Editing a minibinder against the putative alkylated DNA repair protein alkB

The target was the putative alkylated DNA repair protein alkB, modelled as this sequence: MYAVCMFQKSLKHRRVKHFGYEFHYENNTVDKDKPLPGGLPDICNSILEKWLKEGYIKHKPDQLTINQYEPGHGIPAHIDTHSAFEDEIISLSLGSEIVMDFKHPEGVTVQVMLPRRSLLVMTGESRYLWTHGYVL

The starting minibinder was: EIEEVVEEEEDENGNPRIIYARINGVLVIIDLRLPYADLIAVFDDEDEDVSRIARRVGEEDNVILELRRRR

Modelled complex:
Amino acid sequence: MYAVCMFQKSLKHRRVKHFGYEFHYENNTVDKDKPLPGGLPDICNSILEKWLKEGYIKHKPDQLTINQYEPGHGIPAHIDTHSAFEDEIISLSLGSEIVMDFKHPEGVTVQVMLPRRSLLVMTGESRYLWTHGYVL
Amino acid sequence: EIEEVVEEEEDENGNPRIIYARINGVLVIIDLRLPYADLIAVFDDEDEDVSRIARRVGEEDNVILELRRRR
């Protein structure tokens, strides 16, 4: 009947669902002492173990945010908070291709196309120095 | 392991910009304009694990999964 009632929260111009830990947008934190029941979905755990084994990622994530954006909207340039998350930031793009904007503090912008069903793993300078954002 | 470099693209100045490589049957895109060449792996419709996730989530436009490990 209801295929998936996954989105629990509406933000301006997007809907989100958190697994593992809730991400608090008001102060960019997760509460280590309040894991969400059930952890990550079983289908995500399976693929993450495969990606670890195949070398695409080095550490298994324990927090997932699923975002669905309104057309013509996205997320402004930002850096994922250092204090909340470890080095690897992993993004899986579903549906259609997106263009991710990477912006260097010195003003250089690089637009990276992420094809449908692509896995992006950001580390190093692209994770900590360059901001990233996109409009769908 | 890299099975082969499939293609290279150059920027407007002739510098290598994007490398397309196949690793274990999976297309990998390496954009050299980014430091440390962030990994981009592209999965086709025959990948059962990504397809399963897409079916569960509803593979609609504008859906992005972000995965992170808490400190």

All structures and outcomes here were computed predictions, and nothing was measured in the laboratory.

The first trial, V28I, strengthened the modelled interaction. The binder's Val28 had no consistent partner, whereas the longer isoleucine just reached target Tyr56, as did binder Phe43. Slightly fuller nonpolar cover of that ring may explain the gain. This variant became the parent sequence, the best design so far and the basis for further edits.

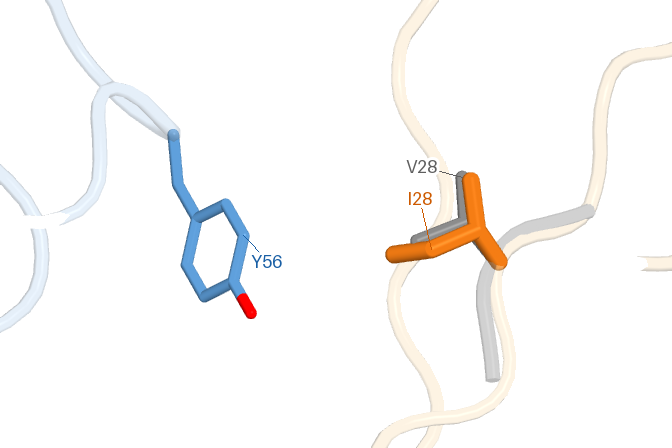
V28I beside target Tyr56, with the old side chain gray, the new one orange and the target blue. Dashes in these pictures mark polar contacts in a single prediction; the description keeps to bonds found in a majority of the models.

E8V, Y36E and D61N together were predicted to bind better and were carried forward. Binder positions 8 and 36 had no stable contact before or after. In a binder loop, Asp61 had grazed target Gln68 and Gly95, and the neutral asparagine settled against Gln68. The gain could not be assigned to any one edit.

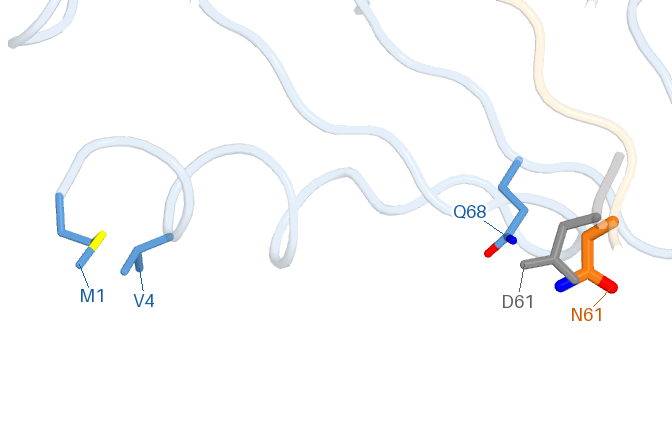
D61N with target Met1, Val4 and Gln68.

With I40V, L67K and R68E, predicted binding was far weaker. The shorter Val40 lost target Leu120. Binder Leu67 had lain among target Leu48, Pro61, Leu64 and Ile90, but lysine left that nonpolar pocket for target Asp80. Binder Arg68 had paired with Asp80, while its glutamate replacement faced like charges at target Glu86 and Glu88. Both strand positions lost their backbone hydrogen bonds, so there were several plausible causes.

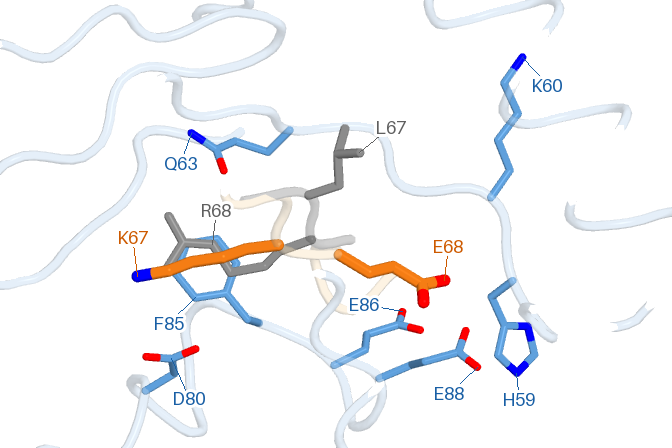
R68E and L67K with target residues including Asp80, Phe85, Glu86 and Glu88.

R33V with E59D brought a large predicted loss. Binder Arg33 had rested on target Val110 and hydrogen-bonded to the Gln111 backbone, and binder Glu59 had formed salt bridges with target Arg116 and Arg117. The shorter replacements kept none of this, and the binder shifted position.

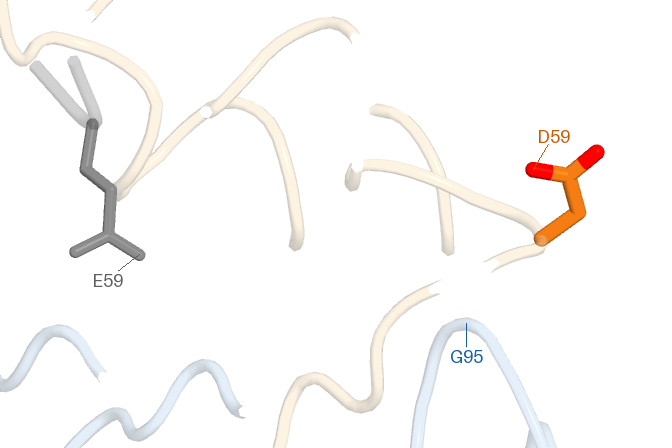
E59D near target Gly95, with the parent binder overlaid on the variant's pose.

E3D and R17V were predicted to boost binding, and both entered the parent sequence. These binder strand positions had no lasting contact with the target in either form, so the contacts did not explain the result. Valine generally suits a strand, and an effect on the binder's own fold was possible.

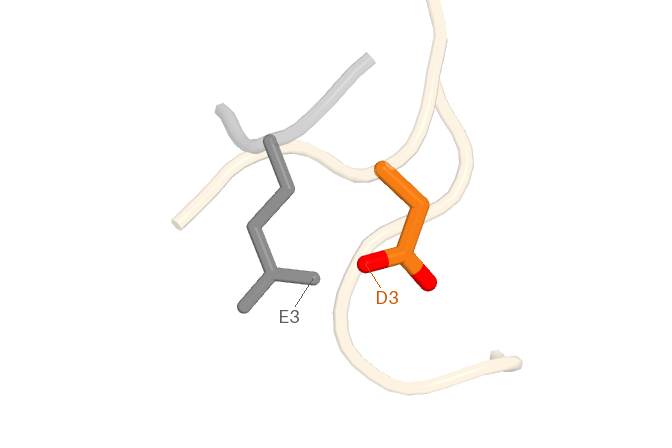
E3D with the binder models overlaid and no target residue near enough to draw.

The next trial, I64D, left predicted binding about the same and was not kept. Binder Ile64 had lain against target Tyr69, Tyr134 and Leu136. Aspartate gave up the latter two but kept the backbone pairing with target Asn67 and hydrogen-bonded to Asn67 and Tyr69. Polar bonds apparently made up for the lost nonpolar contact.

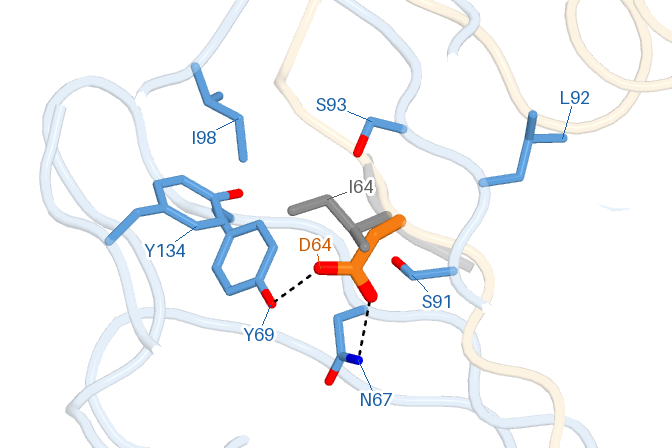
I64D with target residues including Asn67, Tyr69 and Tyr134.

D38T, E59D and E66Q made no appreciable difference to the prediction, and the parent sequence stood. Binder Thr38 kept aspartate's hydrogen bond to target Ser126 but lost its contacts with Val121 through Thr123, while neighboring binder Ala37 picked up Thr123. Binder Gln66 hydrogen-bonded to target Asp80 in place of Asn67. This time binder Asp59 held both arginine salt bridges, which cast suspicion on R33V in the earlier pair.

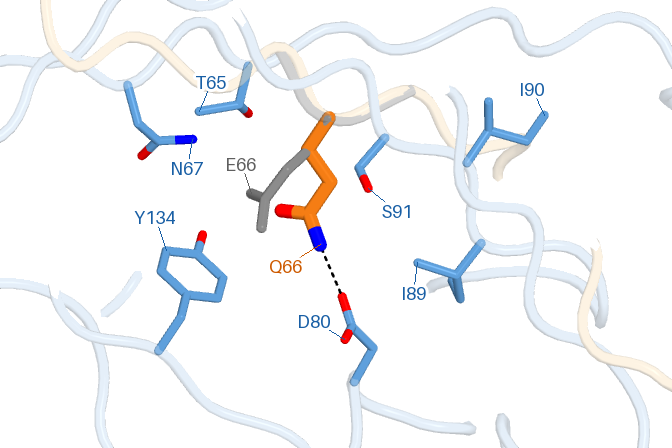
E66Q with target residues including Thr65, Asn67 and Asp80.

The modelled interaction became much weaker with F43T, D47T and L65A. Binder Phe43 had covered target Trp51, Tyr56 and Leu119 and paired with the Arg117 backbone, and threonine did neither. Binder Ala65 stayed by target Leu92 but lost leucine's reach to Leu64 and Ile66. Position 47 gave up only a glancing contact with target Lys50. The pose changed, probably because two large nonpolar side chains shrank at once.

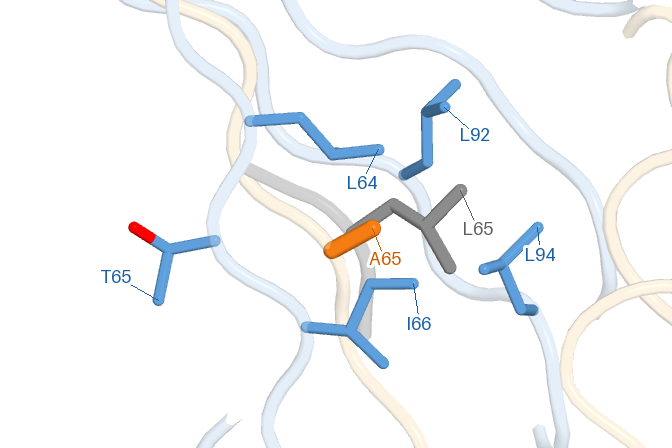
L65A with target Leu64, Thr65, Ile66, Leu92 and Leu94.

D38T with N61D was predicted to bind about as well as the parent sequence and was set aside. Binder Thr38 again kept the Ser126 bond, with Ala37 taking over at target Thr123. Binder position 61 only brushed the target as either residue, suggesting that the asparagine was not essential.

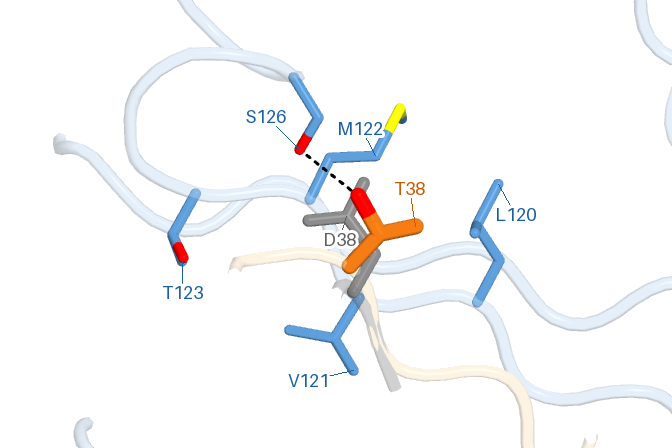
D38T with target Leu120, Val121, Met122, Thr123 and Ser126.

R71V had little predicted effect and was not adopted. The binder's terminal arginine had hydrogen-bonded to target His82, Phe85 and Tyr128 and formed a salt bridge with Asp87. Valine kept only the backbone bond to Ala84 and contact with Ala84 through Glu86. The lost bonds may have been worth little at a chain end, or been offset by removing a positive charge near target Arg127.

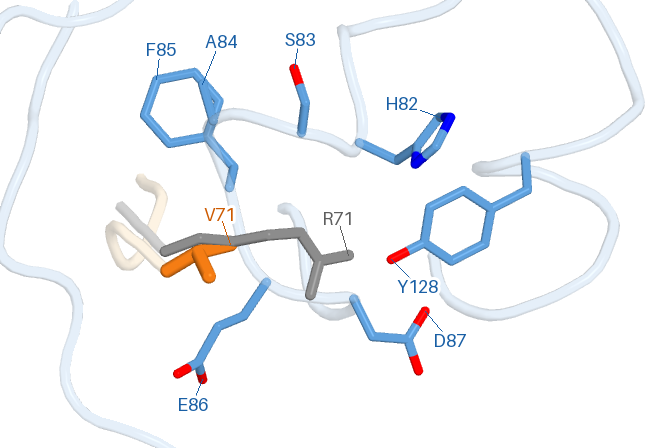
R71V with target His82 through Asp87 and Tyr128.

Predicted binding was essentially unchanged by R69A, which was also left out. Binder Arg69 had bonded to the target Lys60 backbone and formed a salt bridge with Glu86. Alanine lost both but retained the backbone bond to Glu86 and touched target His59, so the arginine side chain appeared dispensable.

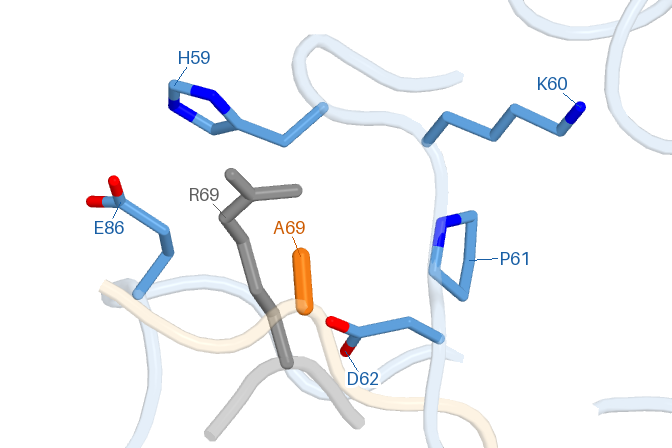
R69A with target His59 through Asp62 and Glu86.

Combining V42I, E66Q and R69L was predicted to diminish binding. Binder Ile42 met target Pro115 just as valine had. Binder Leu69 traded the Glu86 salt bridge for contact with target His59, Pro61 and Asp62. Binder Gln66 again bonded to target Asp80, and binder Arg68 lost its salt bridge there. Competition for Asp80 might have contributed, although E66Q had been tolerated in other company.

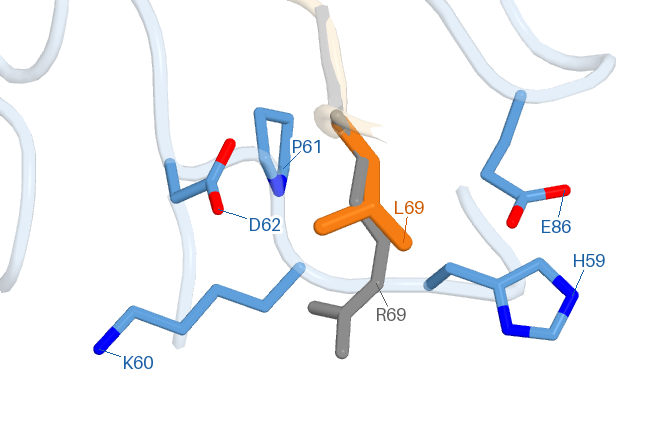
R69L with target His59 through Asp62 and Glu86.

A41F, E66Q and L67F weakened the modelled interaction. Binder Phe41 kept alanine's backbone bond and spread over target Tyr56, Leu119 and Val121, but binder Leu39 and Phe43 lost contacts with those same residues. Binder Phe67 stayed in the leucine's pocket and also reached target Cys44, while Gln66 exchanged the Asn67 bond for contact with target Ile89. The added bulk seemed partly to displace existing packing.

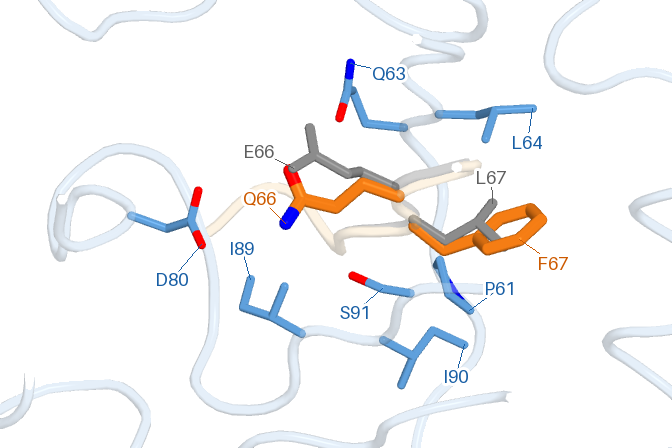
L67F and E66Q with target residues including Pro61, Leu64, Ile89 and Ile90.

P35I with L67Y was predicted to bind far worse. Binder Pro35 had sat against target Glu125 and Trp130, and isoleucine found no partner. Binder Tyr67 kept the leucine's contacts and extended to target Leu40, Cys44 and Trp51, yet the binder moved and its Arg33 lost hold of Val110 and Gln111. Either a loop loosened without proline or a crowded pocket could have been responsible.

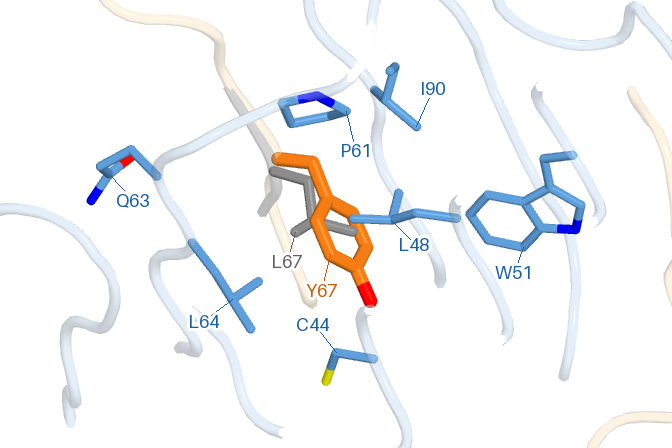
L67Y with target residues including Cys44, Leu48, Trp51 and Ile90.

For S51Y, V57N and L67V, the predicted loss was large. In the parent sequence, helix residue Ser51 hydrogen-bonded to target Arg117, Val57 skimmed nonpolar target residues including Ile66 and Leu94, and Leu67 occupied its pocket. The variant could not be placed reliably on the target, so no new contacts could be read from it.

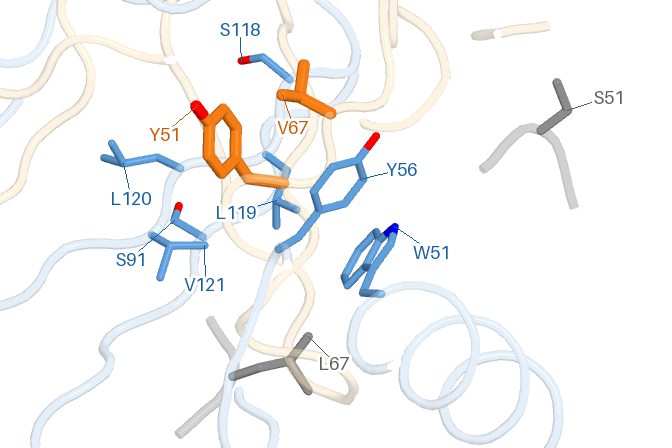
L67V and S51Y laid onto the parent's pose, with target residues including Trp51, Tyr56 and Leu119.

E59R and E60P left the modelled interaction roughly level and were not retained. Binder Arg59 lost glutamate's salt bridges to target Arg116 and Arg117 but made a backbone bond to Gln68. Where binder Glu60 had no regular partner, proline leaned on target Leu94 and bonded through its backbone to Gly95. The new contacts may have compensated for the charge reversal.

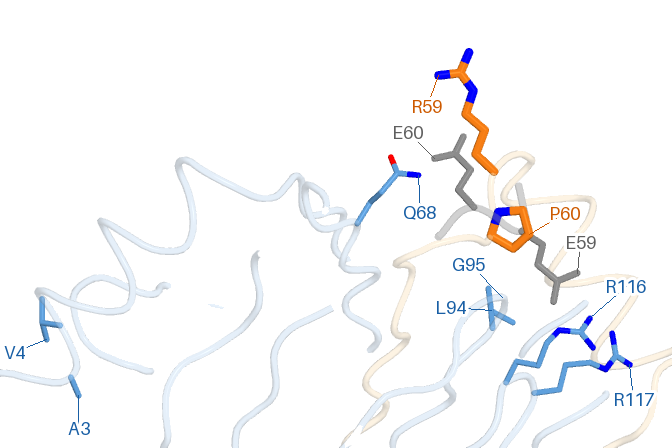
E59R and E60P with target residues including Gln68, Leu94, Gly95, Arg116 and Arg117.

S51T alone made predicted binding much weaker. Binder Thr51 lost serine's hydrogen bond to target Arg117, and the binder took up a different position, losing contacts with target Val110, Gln111 and Pro115. Threonine also carries a hydroxyl, so its extra methyl group may have been the problem, either crowding the site or suiting the helix less well.

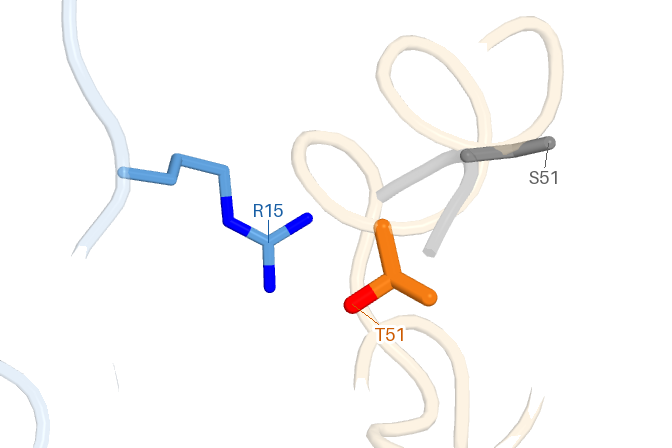
S51T with target Arg15, the parent binder overlaid on the variant's pose.

D45M, S51D and N62L were predicted to reduce binding sharply. Binder Met45 exchanged aspartate's salt bridges to target Arg116 and Arg117 for contact with Trp51 and Leu119. Binder Asp51 turned serine's hydrogen bond into a salt bridge with Arg117. Binder Leu62 kept its backbone bond to target Tyr69 and moved from Leu136 toward Ile98 and Tyr134. Losing Asp45 or enlarging Ser51 could have outweighed these new contacts, but the trial did not separate them.

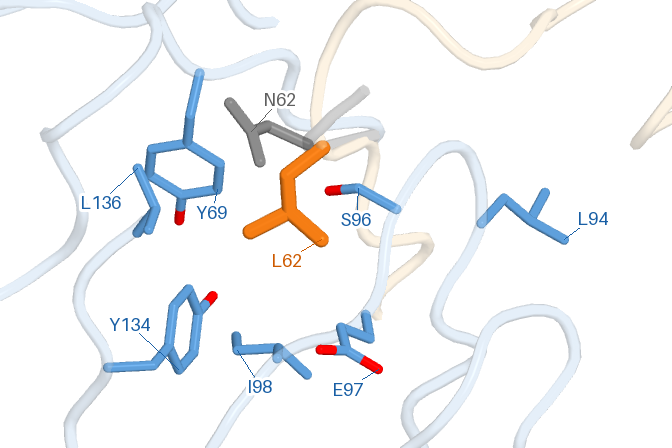
N62L with target residues including Tyr69, Ile98, Tyr134 and Leu136.

The best design came from the fifth trial and carried E3D, E8V, R17V, V28I, Y36E and D61N. It was predicted to bind far better than the start, with a confidently modelled interface, although its edits lay at the margins of that interface or outside it.

Its sequence was: EIDEVVEVEEDENGNPVIIYARINGVLIIIDLRLPEADLIAVFDDEDEDVSRIARRVGEENNVILELRRRR

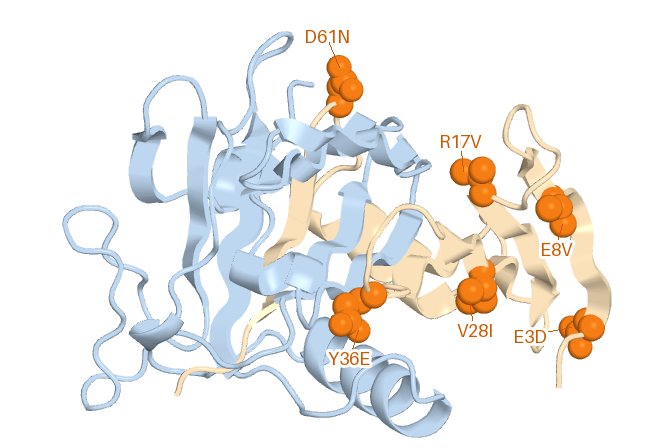
The final complex, with the target pale blue, the binder pale orange and side chains that differ from the start as orange spheres.

The predictions favored a binder that pairs backbone to backbone with the target, through residues 39 to 43 along target Arg117 to Val121, and residues 63 to 68 between the target strands bearing Thr65 and Leu92. The better models had nonpolar side chains of matched size there: Leu39, Ile40, a small Ala41, an aromatic Phe43 over target Trp51 and Tyr56, Leu65, and Leu67 in the pocket by target Leu48 and Ile90. Every variant replacing Leu67 fared worse, though always alongside other edits.

The clearest single preference was for binder Ser51 beside target Arg117, where even threonine was costly. Grouped edits also argued for keeping binder Arg33 and Pro35, an acidic Asp45 facing target Arg116 and Arg117, and a basic Arg68 near target Asp80. Binder positions 38, 59, 60, 61, 64, 69 and 71 tolerated at least one substitution without a net predicted gain. The changes to avoid were enlarging position 51, shrinking the nonpolar anchors or making them polar, and adding bulk where the interface was already filled.